The starting design was an 89-residue helical minibinder, modelled with its second and fourth helices lying across the strands and neighbouring loops of its target, a bacterial AsnC/Lrp-type ligand-binding domain.

The target sequence: MAVKAYILITVDTALTKQIVATLRRNPRLKEVNEVLGPFDIIVEMEAPDLDGVTTALREEVRPIPGIRNTLTCVVMHS

The starting binder: MSEEELEKEVEEILEKMLEEFEEEMKKKKGKKLSSKERFKLFINLFEKAMEEVSKSSNSKDFLNTDKFRSLISKFVTRAMEIMEDILDS

This is the structural model for those sequences.
Amino acid sequence: MAVKAYILITVDTALTKQIVATLRRNPRLKEVNEVLGPFDIIVEMEAPDLDGVTTALREEVRPIPGIRNTLTCVVMHS
Amino acid sequence: MSEEELEKEVEEILEKMLEEFEEEMKKKKGKKLSSKERFKLFINLFEKAMEEVSKSSNSKDFLNTDKFRSLISKFVTRAMEIMEDILDS
Repeated sequence: MAVKAYILITVDTALTKQIVATLRRNPRLKEVNEVLGPFDIIVEMEAPDLDGVTTALREEVRPIPGIRNTLTCVVMHS
Repeated sequence: MSEEELEKEVEEILEKMLEEFEEEMKKKKGKKLSSKERFKLFINLFEKAMEEVSKSSNSKDFLNTDKFRSLISKFVTRAMEIMEDILDS
């Protein structure tokens, strides 16, 4: 069973391009898109379980300078 | 408009957009859409929804509330479920 996650990210505006580039270099993140609205970037990822999603967030997303907030939405593959 | 009234208005907008999204996904049932194509369908829905929410709200402060974050979390999760149920099953 696997977990798919969409991670909605807000960033410091001046760093948006750097953050997108960093996220796109990470092979564990399947899709990265700048978006319009109250969030700046949406990322798609998959993990074997929920712990994998939270670990990736803690270790590979949140430490990137300029990320202000994340909102993670998950579904389970059946 | 009170925060509670804004919350209800936003919730109604998002629910209507999910109903329309589900009907659009049903039209695509049986098609072999790539992961990238599915993500783009979601992005299109999301951006349209944020545009509609922005039109109805005249307070940027609501967009920073925990209530708004909860509504968005439910909306996104439900859209993901719709795609999984209709396109992946």

From helix 2, the binder's Phe39, Phe42, Ile43 and Phe46 covered a patch that included the target's Tyr6, Leu8, Val35 and Ile42. Helix 4 ran along the target's stretch from Thr70 to His77. Every statement about binding here came from a computed assessment of the interface, and the structures, too, were predicted rather than measured.

The first design changed phenylalanine 39 to valine and phenylalanine 68 to isoleucine, and here the mutations lowered predicted binding. Phe39 had spread over the target's Tyr6, Glu31, Asn33, Ile42 and Glu44, whereas the short valine reached only Glu31. On helix 4, Ile68 lost the old ring's contact with target Pro38. Either loss could have mattered.

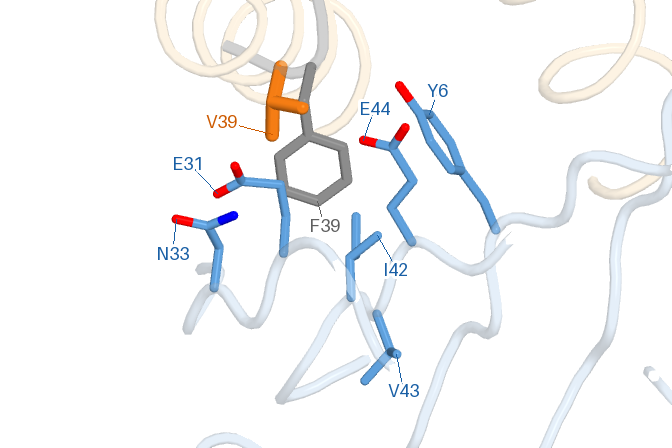
Phenylalanine 39 to valine near target Tyr6, Glu31 and Ile42, with the old side chain gray, the new one orange and target residues blue. These views use one predicted model apiece and draw its polar contacts as dashes; only those that persist from model to model count as bonds in the text.

Next came isoleucine 43 to arginine. Of the two, the running best and this variant, the better predicted binder was the running best, by far. Ile43 had rested against the target's Asn33, Val35 and Ile42. Arginine hydrogen-bonded to Asn33 and still touched Val35, but left Ile42. A long, charged side chain probably suited this largely greasy spot poorly.

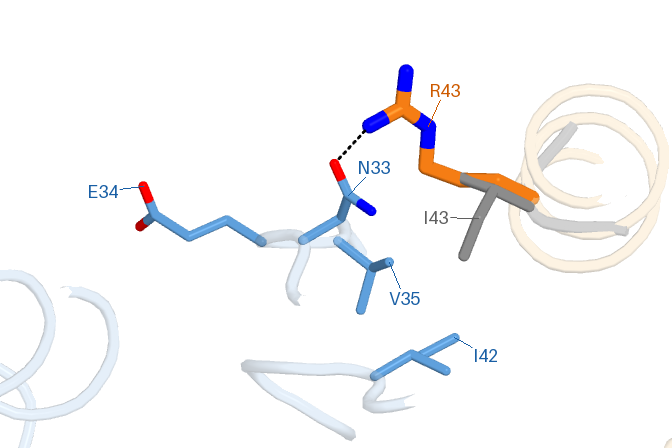
Isoleucine 43 to arginine, beside target Asn33, Val35 and Ile42.

For phenylalanine 39 to methionine with glutamate 47 to leucine, the computation gave much weaker binding. Methionine kept the target's Tyr6, Ile42 and Glu44 but missed Glu31 and Asn33. Further along helix 2, Glu47 had touched target Val35 and hydrogen-bonded to the backbone of Leu36. Leucine's side chain could form no such bond and only grazed that loop.

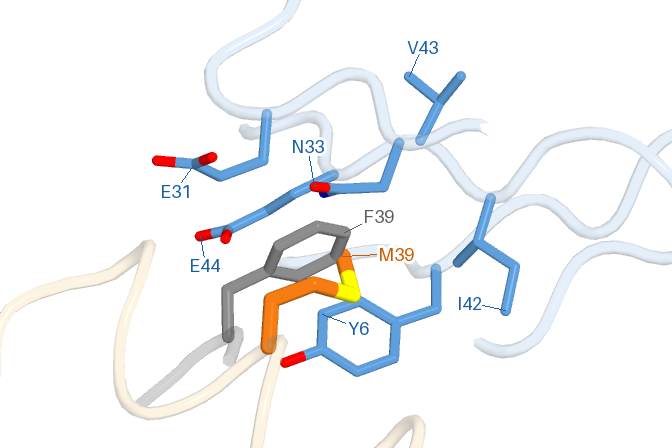
Phenylalanine 39 to methionine, with target Tyr6, Ile42 and Glu44.

Once phenylalanine 42 went to asparagine and isoleucine 43 to threonine, the binder was expected to grip far more loosely than the running best. Asn42 retained target Tyr6 but lost Ile42, while Thr43 let go of Asn33. The binder's Phe46 and Val76 also came away from target Leu8, suggesting that the smaller, polar pair loosened the surrounding packing.

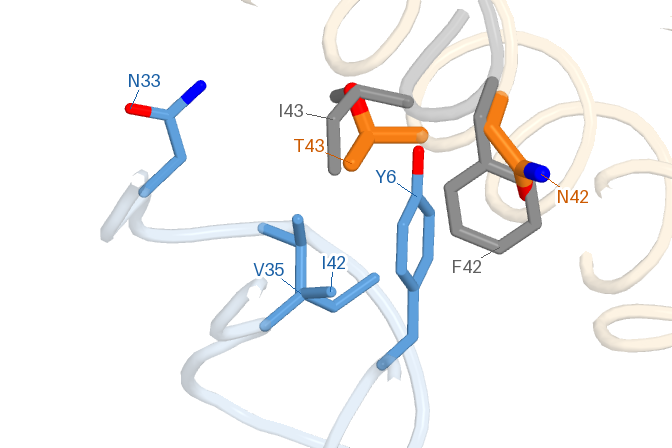
Phenylalanine 42 to asparagine and isoleucine 43 to threonine, facing target Tyr6, Val35 and Ile42.

Relative to the running best, glutamate 84 to alanine with aspartate 88 to glutamate made a roughly equivalent binder in the prediction. Near the end of helix 4, alanine gave up a salt bridge to target Lys4 and a hydrogen bond to His77. The longer Glu88 picked up the bridge to Lys4, perhaps compensating. The starting design remained the running best.

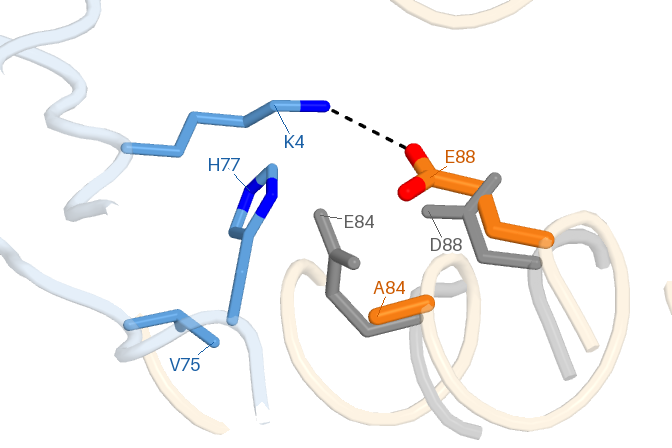
Glutamate 84 to alanine and aspartate 88 to glutamate, near target Lys4 and His77.

With phenylalanine 46 to asparagine and arginine 69 to glycine, predicted binding dropped steeply. Phe46 had nestled against the target's Leu8, Phe39 and Ile42, and Arg69, on helix 4, had hydrogen-bonded to the backbone of target Thr70. The variant could not be placed reliably, so its contacts were unknown. Losing the ring or introducing a helix-weakening glycine might each have hurt.

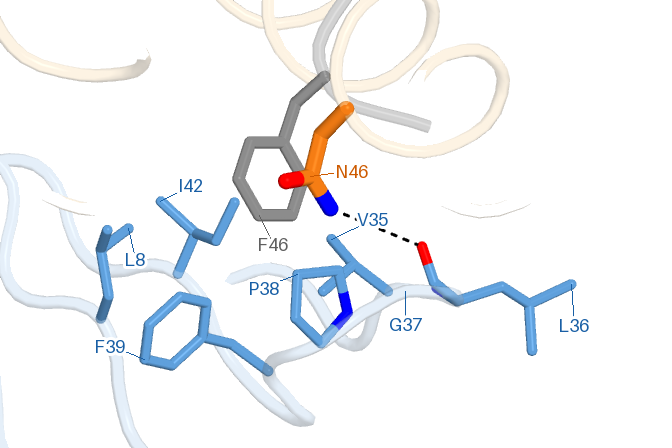
Phenylalanine 46 to asparagine, with target Leu8, Phe39 and Ile42.

Between the running best and a design with phenylalanine 39 to leucine, the prediction strongly favored the running best. Leucine held on to the target's Tyr6 and Glu31 but lost Asn33, Ile42 and Glu44. This lone mutation suggested that the site needed the ring's breadth as well as its hydrophobicity. The contacts did not explain why the earlier valine design had suffered less.

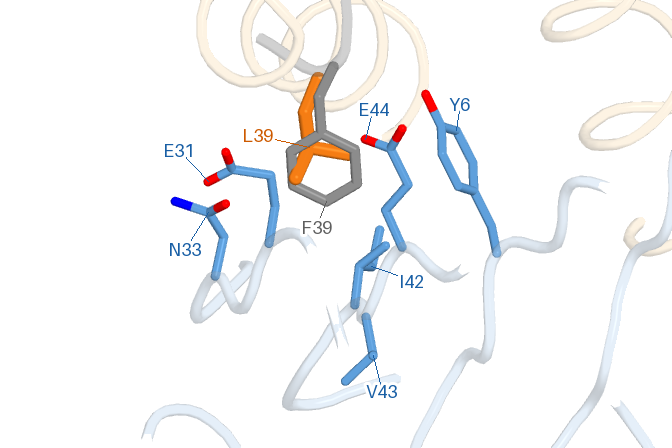
Phenylalanine 39 to leucine, among target Tyr6, Glu31, Asn33 and Ile42.

Computed binding for arginine 69 to glutamine with glutamate 81 to aspartate was much weaker. The shorter Gln69 lay against target Leu71 and lacked arginine's hydrogen bond to the Thr70 backbone. Position 81, also on helix 4, only brushed target Val75 before and after. The missing bond was a plausible cause, though the pairing left that open.

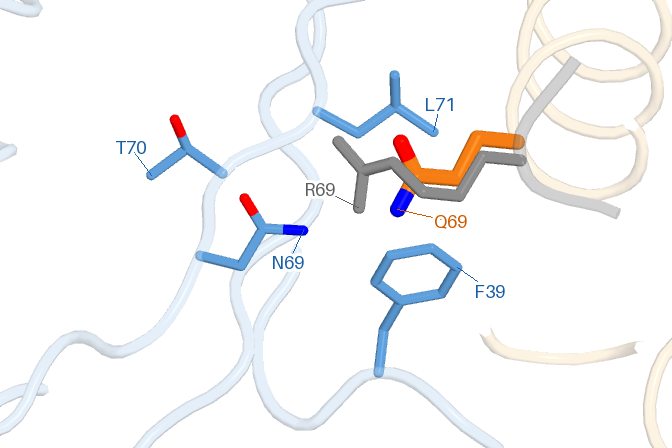
Arginine 69 to glutamine, near target Thr70 and Leu71.

After phenylalanine 42 to tryptophan and methionine 83 to leucine, the modelled grip was far looser than that of the running best. Trp42 touched the target's Tyr6 and Ile42, as phenylalanine had, but its neighbour Ile43 lost target Asn33, possibly through crowding. On helix 4, Leu83 no longer reached target Tyr6 as the longer methionine had.

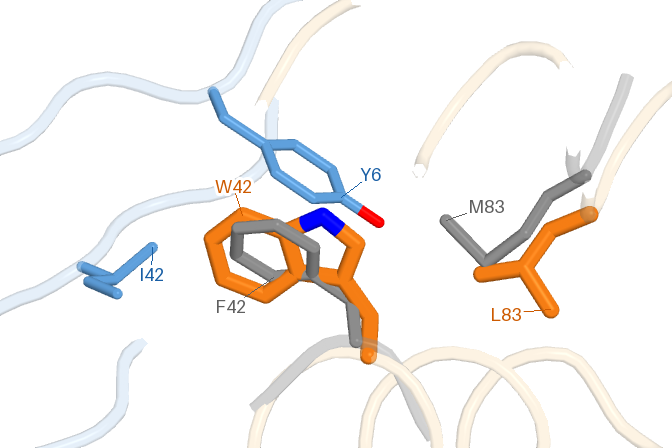
Phenylalanine 42 to tryptophan and methionine 83 to leucine, with target Tyr6 and Ile42.

Compared with the running best, glutamate 47 to leucine with methionine 83 to isoleucine made a much poorer predicted binder. Leu47 touched target Val35 this time but again lacked the bond to the Leu36 backbone, and Ile83 fell short of target Tyr6. Both losses echoed earlier designs, although neither mutation was tested alone.

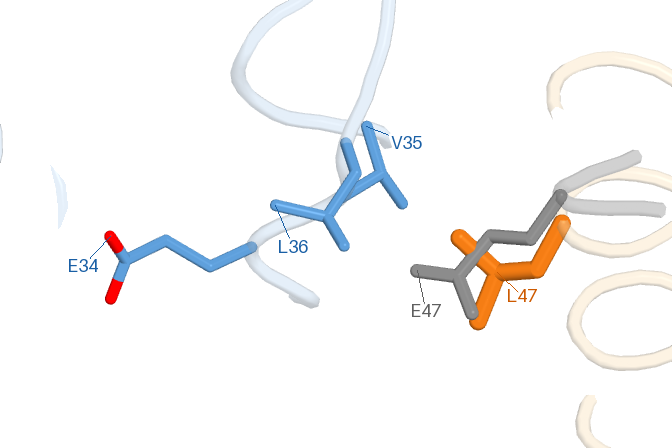
Glutamate 47 to leucine, beside target Val35 and Leu36.

Here methionine 50 to serine kept predicted binding about steady. On helix 2, Met50 had leaned on target Pro38, while the little serine merely skimmed the loop from Leu36 to Pro38. That contact apparently contributed little, and the mutation was not carried forward.

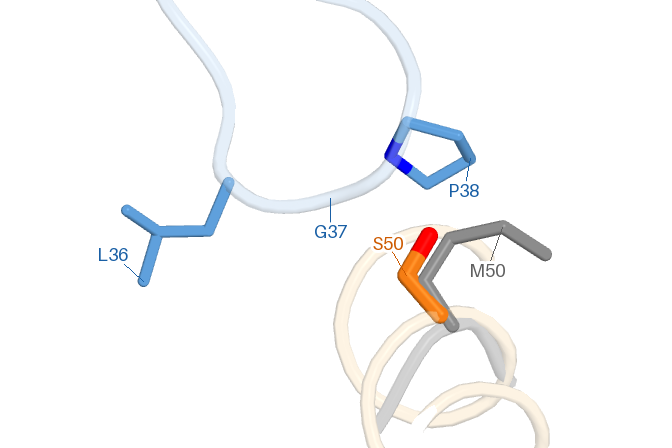
Methionine 50 to serine, by target Leu36, Gly37 and Pro38.

Against a variant with phenylalanine 42 to asparagine and serine 73 to valine, the running best was much the better binder in the model. On helix 4, Val73 added target Cys73 to serine's contact with Leu71, but the binder's Arg69 lost its backbone bond. Asn42 again left target Ile42, and packing on Leu8 again disappeared, hinting that the ring at 42 supported its neighbours.

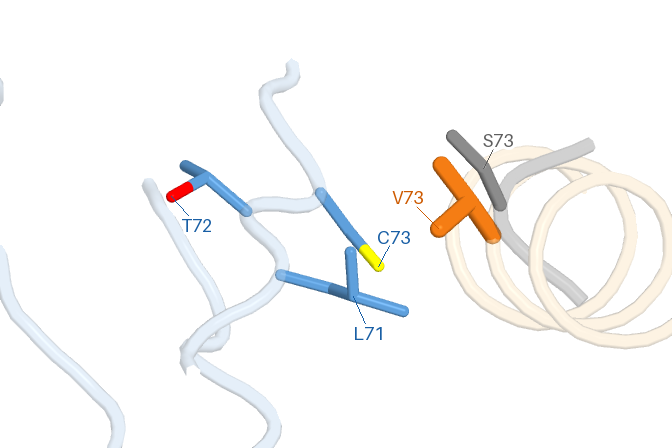
Serine 73 to valine, against target Leu71, Thr72 and Cys73.

The calculation for valine 76 to phenylalanine gave far weaker binding. In the middle of helix 4, Val76 had fitted among the target's Tyr6, Leu8 and Cys73. The ring kept Leu8 and Cys73 but lost Tyr6, as did the binder's Met83. It was probably too bulky to let the helix settle.

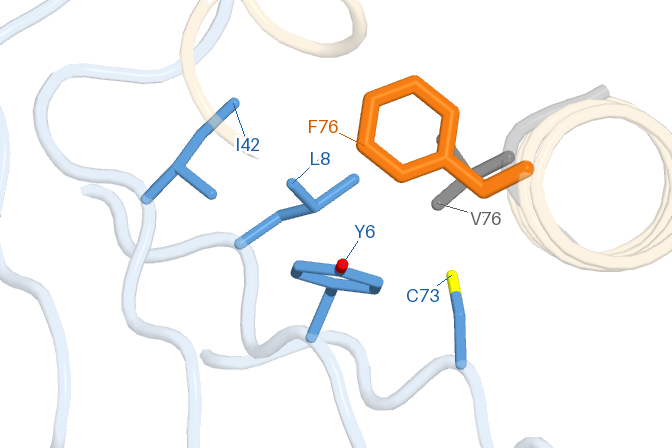
Valine 76 to phenylalanine, among target Tyr6, Leu8 and Cys73.

Once methionine 80 became isoleucine, the binder was predicted to hold the target more loosely than the running best did. From helix 4, Met80 had bridged two target strands, touching Lys4 through Tyr6 and Cys73 through Val75. Isoleucine kept only Tyr6 and Val75, presumably because its short, branched shape could not follow methionine between them.

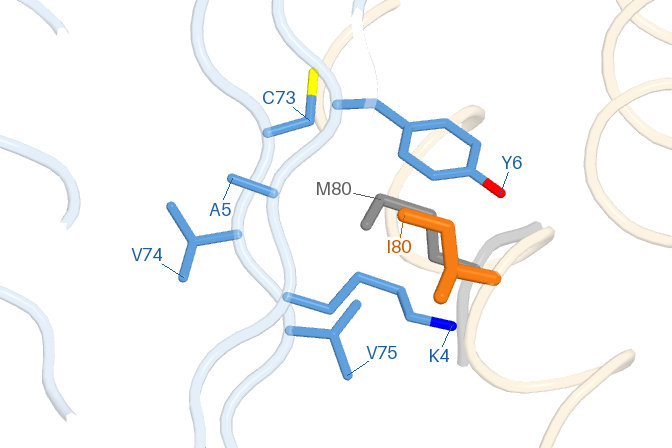
Methionine 80 to isoleucine, with target Lys4 to Tyr6 and Cys73 to Val75.

Relative to the running best, threonine 77 to tryptophan made a far poorer binder by prediction. This helix 4 position had only glanced off the target's Cys73 to Val75, and the large ring found no firm contact either. Meanwhile the binder's Ile72, Val76 and Met80 lost target Phe39, Leu8 and Lys4, respectively, as though the added bulk had nudged the helix.

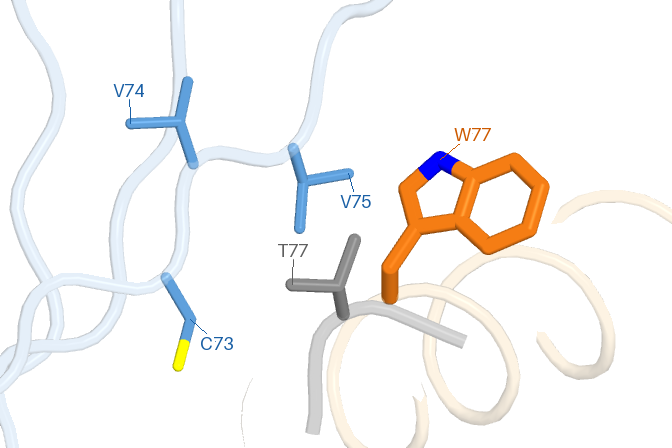
Threonine 77 to tryptophan, near target Cys73, Val74 and Val75.

In the next design, serine 73 to glutamine raised predicted binding. Serine had touched only target Leu71. Glutamine kept that contact, added Cys73 and hydrogen-bonded to the backbone of Thr72. Its length and amide tip seemed to suit the exposed strand, offering a bond that valine's side chain could not. This design became the running best.

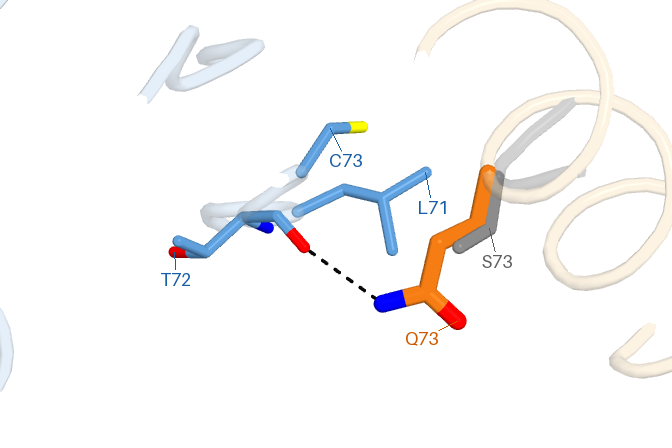
Serine 73 to glutamine, along target Leu71, Thr72 and Cys73.

Of the new running best and a variant adding phenylalanine 42 to tyrosine and isoleucine 43 to serine, the running best was expected to bind far better. The original pair had covered the target's Tyr6, Asn33, Val35 and Ile42. The variant yielded no trustworthy arrangement, so it was only an inference that hydroxyl groups and lost bulk suited this patch badly.

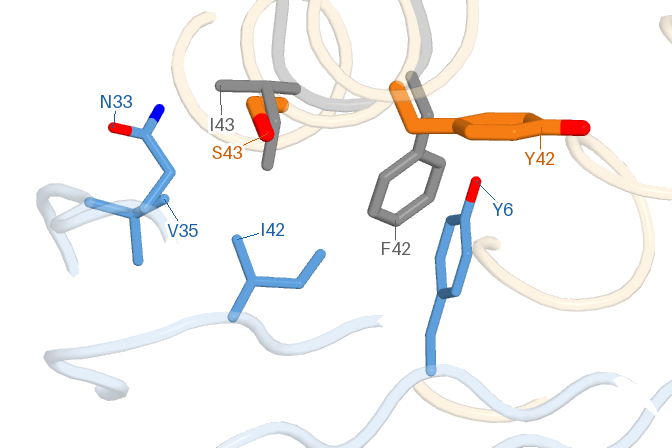
Phenylalanine 42 to tyrosine and isoleucine 43 to serine, with target Tyr6, Val35 and Ile42.

For glutamate 47 to asparagine with glutamate 84 to glutamine, the computed result was tighter binding. Unlike leucine, Asn47 preserved the bond to the target's Leu36 backbone, and it packed against Leu36 instead of Val35, which the binder's Phe46 now reached. Gln84 exchanged its contacts with target Lys4, Val75 and His77 for a hydrogen bond to the Met76 backbone. Either amide might have supplied the gain, and both joined Gln73 in the running best.

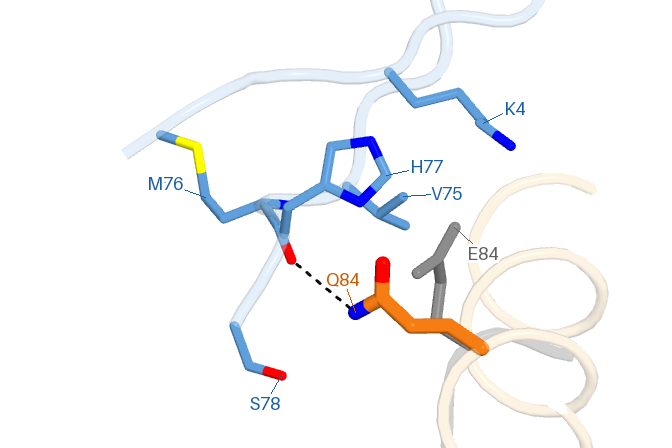
Glutamate 84 to glutamine, near target Lys4, Met76 and His77.

With glutamate 9 to alanine and leucine 63 to methionine in place, the binder was predicted to grip about as tightly as the running best. Position 9, on helix 1, had no lasting target contact either way. On helix 3, Met63 settled against target Pro38, which leucine had only grazed, to little apparent benefit. Neither mutation was kept.

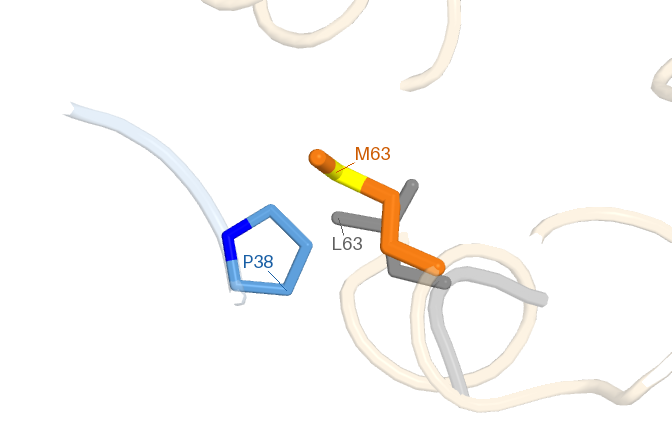
Leucine 63 to methionine, beside target Pro38.

The best design overall therefore carried glutamate 47 to asparagine, serine 73 to glutamine and glutamate 84 to glutamine. It had a confidently modelled interface and was predicted to bind better than the start.

Its sequence was: MSEEELEKEVEEILEKMLEEFEEEMKKKKGKKLSSKERFKLFINLFNKAMEEVSKSSNSKDFLNTDKFRSLIQKFVTRAMEIMQDILDS

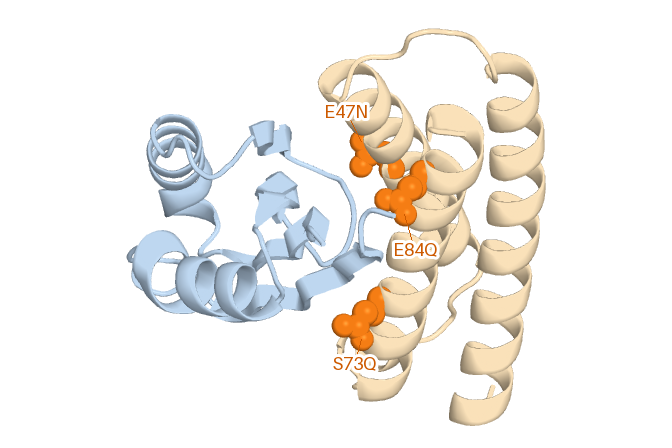
The whole final complex, with the target pale blue, the binder pale orange and side chains that differ from the start as orange spheres.

So what did this target want? The predictions favored a closely fitted hydrophobic centre over its Tyr6, Leu8 and Ile42. On the binder, that meant a broad ring at 39, isoleucine at 43, a compact valine at 76 and a flexible methionine at 80. Phe42, Phe46 and Met83 also looked worth keeping, though they were only changed alongside other residues.

Around that centre, the predictions favored polar side chains able to reach the target's backbone: Gln73 to Thr72 and, on evidence from paired mutations, Asn47 to Leu36, Gln84 to Met76 and Arg69 to Thr70. Binder positions 50 and 63, near target Pro38, seemed tolerant. What the predictions disfavored was shrinking the central side chains or giving them polar or charged groups, replacing the hydrogen-bonding residue at 47 with leucine, and putting large rings at 76 or 77.